# Fitting a minibinder to the surface of GreA

How can a small helical protein cover a patch of nonpolar side chains while accommodating the charges around its edge? That is the problem posed by this site on the transcription elongation factor GreA from Candidatus Berkelbacteria, where isoleucines, prolines and aromatic rings lie beside acidic residues.

Target sequence: MMEEIILTDSGREKLEAELVKLKNEDLKEVAEQIKSARELGDLSENADYHQAREKQAFIAGKIAEIEYKLSHGRMADKKGGGGVVAIGSHVILKSTDGEEEYDIVGATEADPLAGKISVSSPIAKAIMGHKSGDKVEVETPAGEQKFKIKKIT

Starting binder, 94 residues: MRAALERLARAKSLEEAKRELLKIFLLLYDLPEEEVEELAEEFAEMLAVGDEEAEREFERLISRYEDPEMKRILREMFEIIKAAKEIRRELRAQ

Predicted structure:
């Protein structure tokens, strides 16, 4: 049975960007490879031609897969402040060192300096499913790090 | 992240820098403790030297790894070092 496909805003953007590249660059490149291979003669024995046709089929399959995900994917549930921490949430965490703001994103979208932390990171795992006002501890060998979830949007 | 970067930038010793980096890396990356400790020490050394020497040390470090995902993590760690160096320059300009 079909599994439900769940997308974040960033995940959707990455799929859209990949789709554009496949359609506008990769597909055109392989079409030129096929054209060049045809100009070399007997196509039934031409390894370059067959390799290019295989690549073309792969690219077409990838395009179809991405289009399917974009058409049938469901956006991750986004809640304004007061909900629970989930993928796609923007959180403000308070610690003894001050406040930090993070967006919880998929692993491929992570950019810690921009405040985007992976859902698989220890800090994201520790706060996942918690609500505003909750106190969370992340136990590390360097000591316990304590946070209060100040706001979720 | 800014507060953690400022503490890292203000570190007055290699040991203090290593401690701050360890806190940062253990929150962000699900890696074995021993590996994170070694990386924190190596990146603390890169923070202590000039930009060109840090780049050379980083190139040596990353060349020891083959896993593309690990290389991505190491590049993120180096970006953290570069950001801390920028904050350090900002603090000195004040």
């Amino acid at each position: 049975m079909m599994e439900e496909i769940i997308l974040t805003d960033s995940g959707r953007e990455k799929l859209e960007a990949e789709l554009v590249k496949l359609k506008n660059e990769d597909l055109k490149e392989v079409a030129e490879q096929i054209k060049s291979a045809r100009e070399l003669g007997d196509l039934s024995e031409n390894a370059d031609y067959h390799q290019a046709r295989e690549k073309q089929a792969f690219i077409a399959g990838k395009i179809a897969e991405i289009e399917y995900k974009l058409s049938h994917g469901r956006m991750a549930d986004k809640k304004g402040g007061g909900g629970v921490v989930a993928i796609g949430s923007h959180v403000i965490l308070k610690s003894t060192d001050g406040e930090e703001e993070y967006d919880i994103v998929g692993a491929t979208e992570a950019d810690p300096l921009a405040g985007k932390i992976s859902v698989s990171s220890p800090i994201a795992k520790a706060i996942m499913g918690h609500k505003s006002g909750d106190k969370v501890e992340v136990e590390t060998p360097a000591g316990e790090q304590k946070f209060k979830i100040k706001k979720i949007t | 992240m800014r507060a953690a970067l400022e503490r890292l930038a203000r570190a007055k010793s290699l040991e203090e820098a290593k401690r701050e980096l360890l806190k940062i890396f253990l929150l962000l990356y699900d890696l074995p403790e021993e590996e994170v400790e070694e990386l924190a020490e190596e990146f603390a050394e890169m923070l202590a030297v000039g930009d060109e020497e840090a780049e050379r040390e980083f190139e040596r470090l990353i060349s020891r790894y083959e896993d593309p995902e690990m290389k991505r993590i190491l590049r993120e760690m180096f970006e953290i070092i570069k950001a801390a160096k920028e904050i350090r320059r900002e603090l000195r300009a004040q």

All structures and outcomes here are computed predictions, plausible but untested by experiment. Each design mutates the baseline, meaning the best binder so far, and is compared with it. Residues numbered 97 or higher belong to the target, and the others named here belong to the binder.

## Helix 2 and its neighbours

Where does the design with L22->I and D30->F stand relative to the starting baseline?

Prediction: Behind it. In binder helix 2, L22 rests against target A142, whereas isoleucine finds no stable partner. In the following loop, F30 touches target S121, P122 and K125 but cannot keep the salt bridge that D30 makes with K125. The binder also shifts position, and either mutation could be responsible.

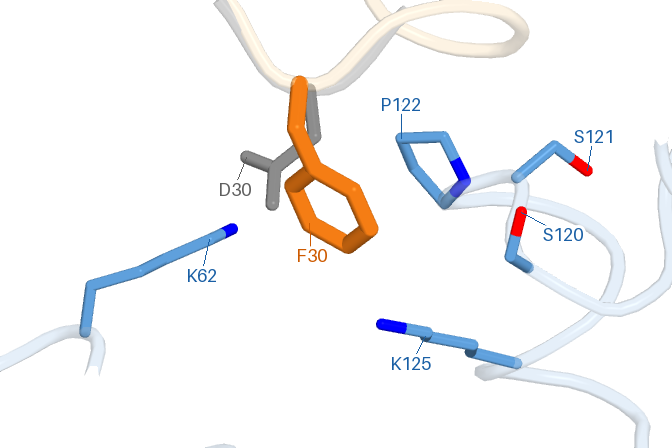
D30->F near target S120, S121, P122 and K125, with the old binder overlaid on the new pose, the old side chain gray, the new one orange and target residues blue. The close-ups each come from a single predicted structure, whose polar contacts are dashed; only those that persist from model to model count as bonds in the text.

Does L28->M bring about stronger predicted binding than the baseline's?

Prediction: No, binding weakens. This helix 2 position trades target P112 for Y102 and I117, while binder L22 loses A142. Reaching the target's strands with a flexible methionine apparently does not repay those losses.

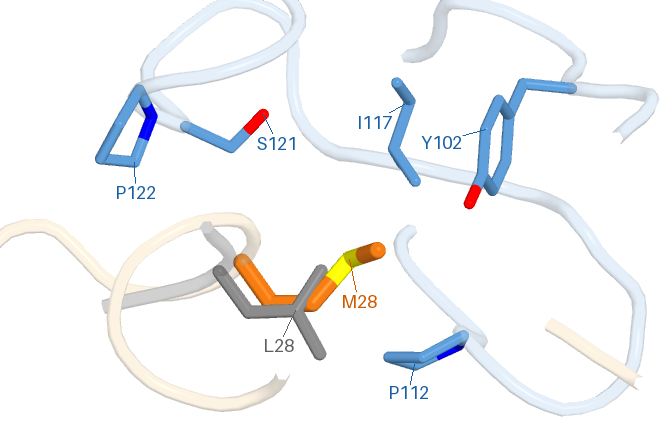
L28->M beside target Y102, P112 and I117.

Would L26->I with L27->E be a gain or a loss for binding?

Prediction: A loss. The mutant cannot be placed reliably on the target, so its contacts are unknown. In the baseline's helix 2, L26 lies against target T140 and P141, and L27 sits among I123, V138, Q145 and F147. A charge in that largely nonpolar pocket is a plausible cause, but L26->I may also contribute.

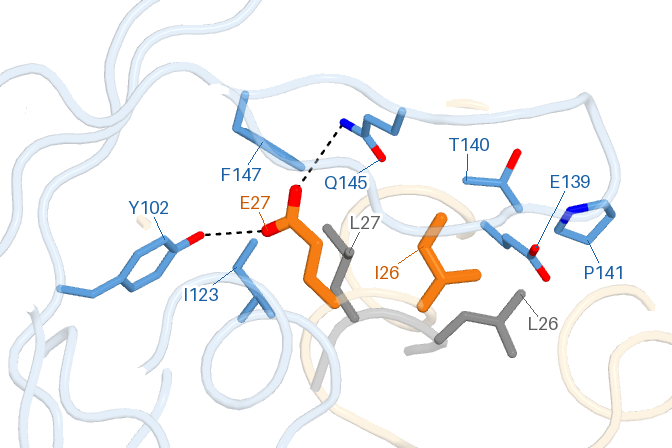
L26->I and L27->E with target I123, T140, P141, Q145 and F147.

What is the call on L22->F: keep, cut or indifferent?

Prediction: Cut; binding worsens. The ring meets target P141 in place of A142. Isoleucine also loses A142, suggesting that leucine's shape suits this target loop better than either replacement.

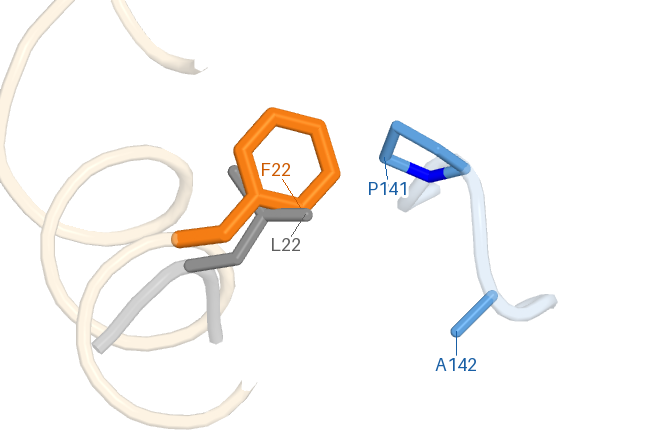
L22->F beside target P141 and A142.

Is K23->Q with L27->E likely to make the binder stickier?

Prediction: No, likely less sticky. Position 23 in helix 2 only grazes target Q145 with either side chain. E27 keeps the backbone hydrogen bond to target I123 but loses leucine's packing in the pocket, and L22 loses A142. The cost of taking a carboxylate out of water probably matters, though the mutations are not separated.

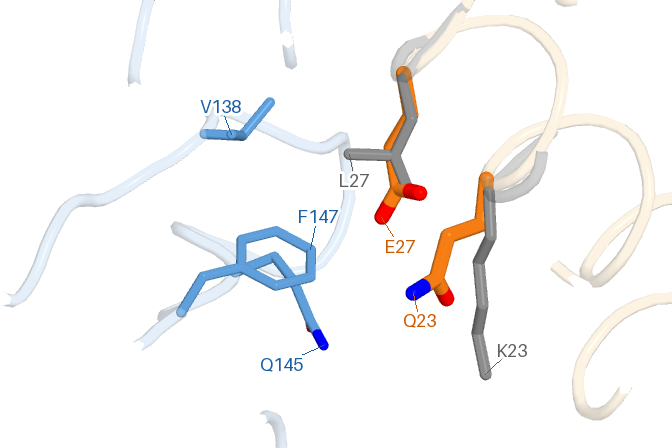
K23->Q and L27->E with target V138, Q145 and F147, the old binder overlaid on the new pose.

Where does the L26->F design stand against the baseline?

Prediction: Ahead, and it becomes the baseline. Phenylalanine keeps leucine's partners, target T140 and P141, and its flat face may cover the proline ring better. Binder L22 and E37 also gain contact with P141, and K23 forms a salt bridge with target D97, although L27 loses Q145.

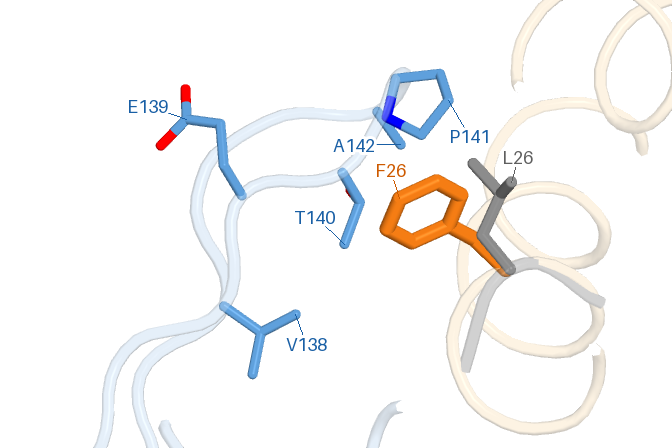
L26->F beside target E139, T140, P141 and A142.

Do L22->F and E33->D together strengthen modelled binding?

Prediction: No, binding weakens. F22 keeps target P141 but gives up A142. In helix 3, the shorter D33 still reaches P141. Binder K23 loses Q145 and E37 loses P141, while F26 adds E139. The result agrees with L22->F alone and leaves the effect of E33->D unresolved.

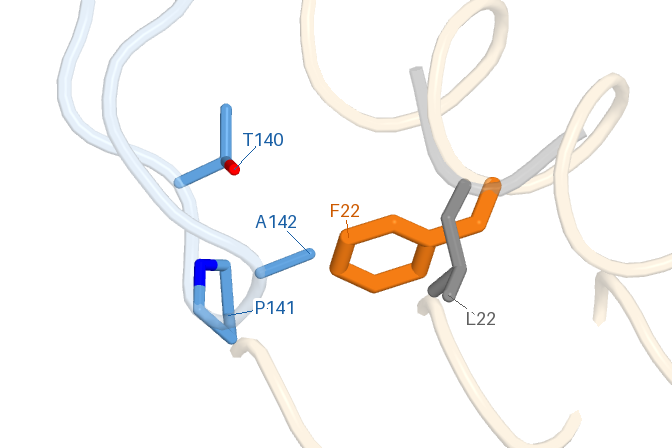
L22->F near target T140, P141 and A142.

## The acidic edge and the central pocket

Would A4->K with L28->F be a gain or a loss?

Prediction: A gain, and both mutations carry forward. In helix 1, A4 offers a backbone hydrogen bond to target E100, whereas lysine forms salt bridges with D97 and E100. F28 keeps leucine's contact with target P112 and adds Y102, I117 and I123, spanning a surface that methionine only partly covers.

Elsewhere, F26 gains E139 and L27 recovers Q145, while target D97 loses its packing with R7 and its salt bridge with K23. Charge pairing and fuller nonpolar coverage are both credible explanations, and neither mutation can take sole credit.

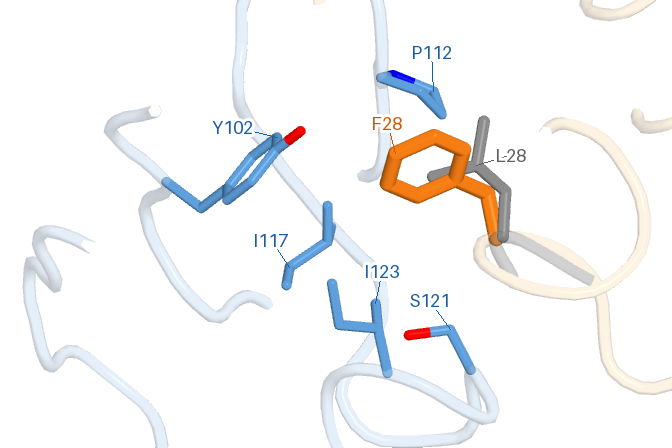
L28->F among target Y102, P112, I117 and I123, the old binder overlaid on the new pose.

Keep, cut or indifferent: what is the call on F26->N with L27->Y?

Prediction: Cut; binding worsens greatly. The small, polar N26 retains target T140 but loses E139 and P141. Y27 keeps I123 and F147 and adds a hydrogen bond to E100, yet leaves V138 and Q145. Binder M1 also loses E100 and P112. The new hydrogen bond seems poor compensation for so much lost packing.

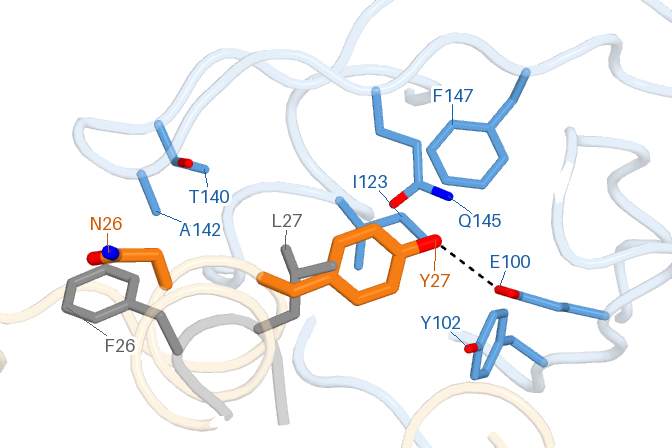
F26->N and L27->Y with target E100, I123, T140 and F147.

## Around the rim of the interface

Is A3->L likely to make the binder stickier?

Prediction: No, likely unchanged, so A3 stays. Leucine extends this helix 1 contact from target D97 to G98 and E100, but K4 loses its salt bridge to D97. A larger hydrocarbon probably earns little against an acidic edge.

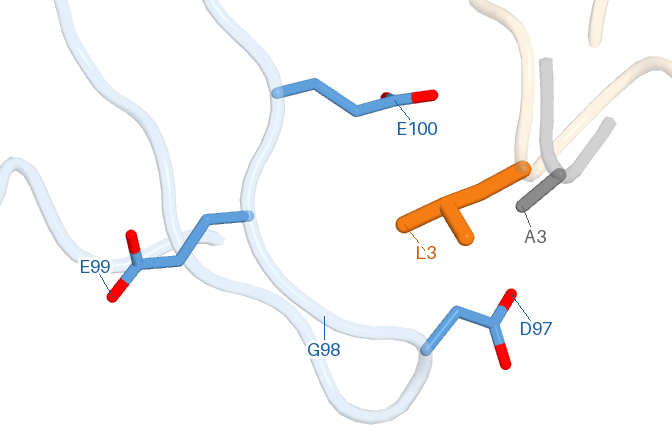
A3->L beside target D97, G98, E99 and E100.

Where does A83->I stand relative to the baseline?

Prediction: Level with it, and the mutation is not retained. Alanine and isoleucine at this helix 5 position both touch target L113. Since the extra bulk finds no new partner, alanine may already be sufficient.

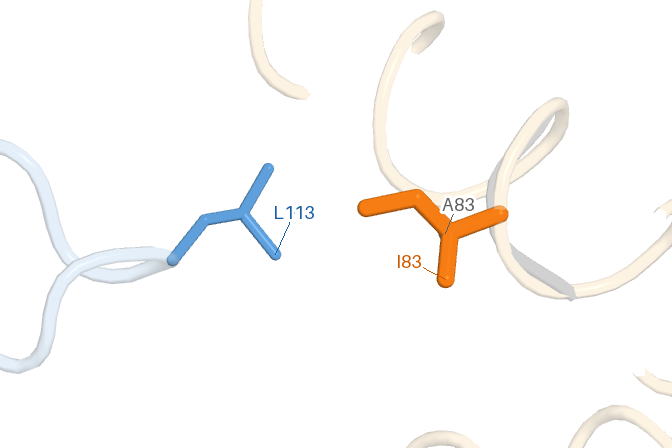
A83->I beside target L113, the old binder overlaid on the new pose.

Does Y29->K bring about stronger computed binding?

Prediction: No, binding weakens sharply. In the loop after helix 2, Y29 only brushes target P112, S121 and P122, and lysine still brushes both prolines. Hydrogen bonds from M1 to target E100 and from R72 to target A107 disappear, while M1 gains one to Y102. The direct contacts do not explain so large a loss; tyrosine may help hold the binder's own shape.

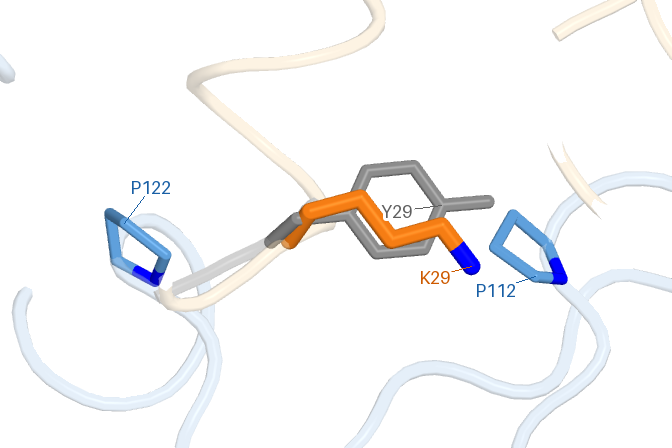
Y29->K near target P112 and P122.

## The central pocket and the binder's N-terminus

Would L27->M with R72->V be a gain or a loss?

Prediction: Neither, and the baseline stays. Methionine preserves leucine's backbone hydrogen bond and its packing against target I123, V138, Q145 and F147. In helix 5, V72 loses arginine's hydrogen bond to the A107 backbone. Unless the effects cancel, the pocket accepts another nonpolar chain of similar size and the arginine is dispensable.

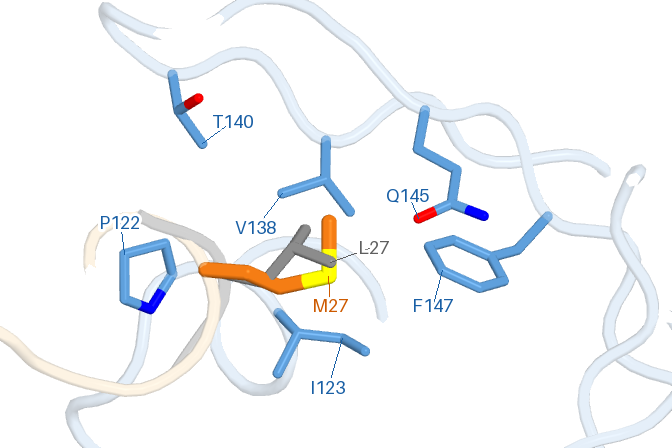
L27->M among target I123, V138, Q145 and F147.

What is the call on M1->I: keep, cut or indifferent?

Prediction: Cut; binding worsens. The terminal methionine lies across target P112 and L113, with its backbone hydrogen-bonded to E100. Isoleucine retains only L113, perhaps because a shorter, branched side chain cannot span the same distance.

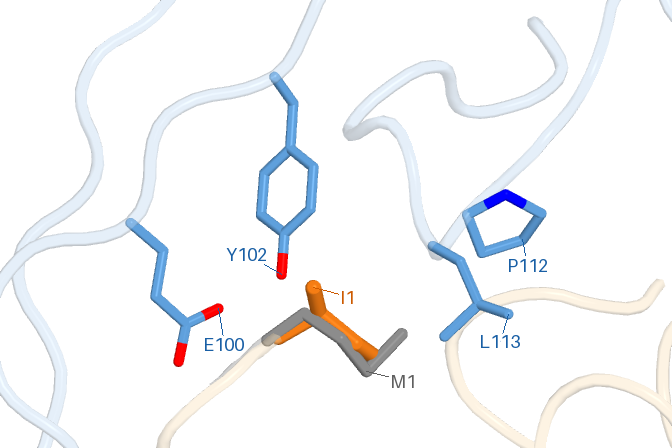
M1->I near target E100, P112 and L113.

Is L27->R with E33->F likely to make the binder stickier?

Prediction: No, likely far less sticky. R27 forms salt bridges with target D97 and E100 and a hydrogen bond to Q145, but loses V138 and the backbone bond to I123. Binder K4 and R7 both lose their bridges to D97, so the new charge may simply displace existing partners. F33 extends its contact from P141 to E139 and T140. Disruption of the pocket is a likely cause, although F33 may share the blame.

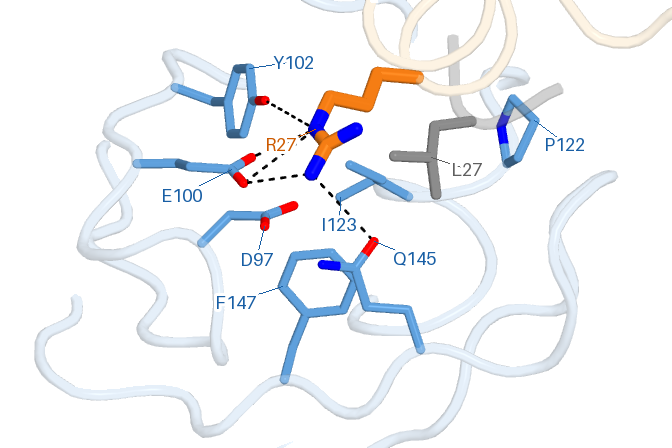
L27->R with target D97, E100, I123, Q145 and F147.

## The outer positions and the patch around target P112

Where does the design with E37->R and E76->N stand against the baseline?

Prediction: Ahead, and both mutations carry forward. Position 37 in helix 3 only skims target P141, before and after. Position 76 in helix 5 skims A110 and P112, adding D111 as asparagine. Elsewhere, F26 trades E139 for P122, L27 gains T140 and D30 gains S120.

The mutated residues' faint contacts explain little. Removing two negative charges and adding a positive one may suit this acidic site, but the share of each mutation is unknown.

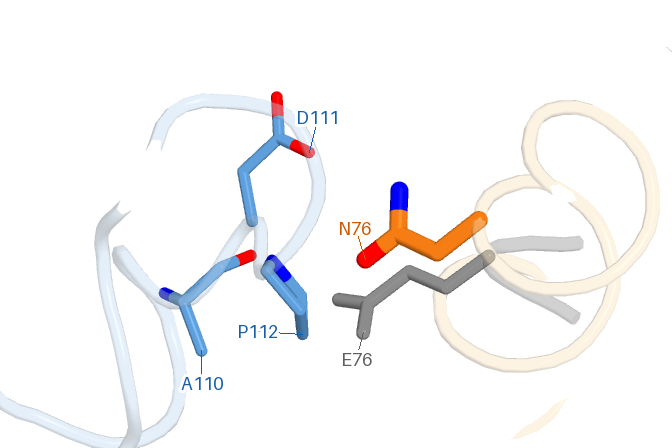
E76->N near target A110, D111 and P112.

Does E66->R bring about stronger predicted binding?

Prediction: No; binding matches the baseline, which keeps E66. Neither side chain at this binder loop position makes lasting contact with the target. If positive charge helps, its location apparently matters.

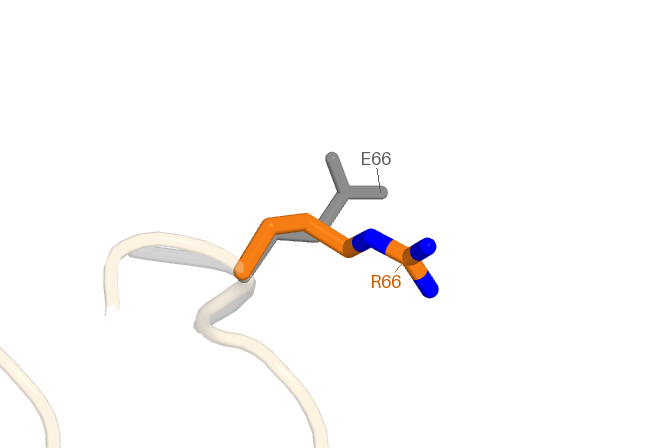
E66->R, with no target residue close enough to be drawn.

Would F28->W be a gain or a loss for binding?

Prediction: A loss. Tryptophan keeps target Y102 and P112 and adds a hydrogen bond to Y102, but gives up I117 and I123. Binder M1 loses E100 and P112, and L27 loses Q145. The larger ring probably fits less well and disturbs its neighbours.

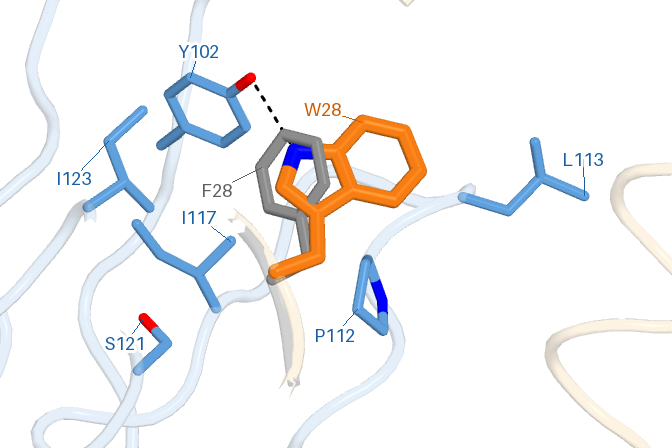
F28->W among target Y102, P112, I117 and I123, the old binder overlaid on the new pose.

## The whole interface

The best design carries A4->K, L26->F, L28->F, E37->R and E76->N. It is predicted to bind far better than the starting binder, and its interface is modelled with confidence.

Final sequence: MRAKLERLARAKSLEEAKRELLKIFFLFYDLPEEEVRELAEEFAEMLAVGDEEAEREFERLISRYEDPEMKRILRNMFEIIKAAKEIRRELRAQ

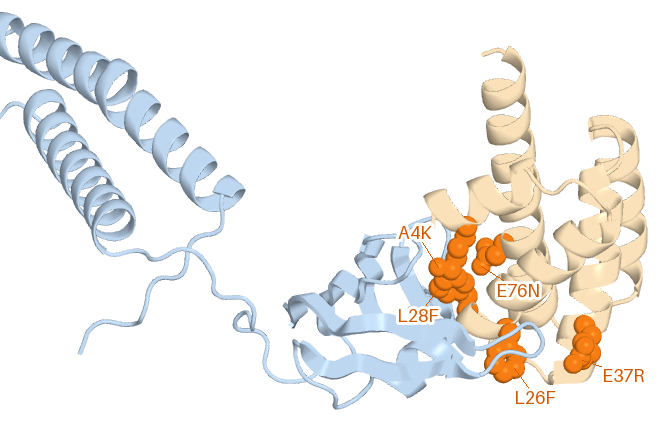
The final complex, with the target pale blue, the binder pale orange and side chains that differ from the start as orange spheres.

The predictions favor a nonpolar core on binder helix 2. Phenylalanine at 26 covers target P122, T140 and P141. Leucine at 27, or possibly methionine, fills the pocket around I123, V138 and F147 while its backbone bonds to I123. Phenylalanine at 28 spans Y102, P112, I117 and I123. Around this core, the predictions favor keeping M1, L22 and Y29.

At the edge, they favor lysine at 4 facing target D97 and E100, along with arginine at 37 and neutral asparagine at 76, although this evidence comes from paired mutations. Extra bulk at 3 or 83 and a positive charge at 66 bring no expected benefit.

The predictions argue against phenylalanine at 22, methionine or tryptophan at 28, isoleucine at 1 and especially lysine at 29. Designs with a charge or tyrosine at 27 also fare worse, always alongside another mutation. On this surface, new polar bonds are not expected to repay the loss of well-fitted nonpolar packing.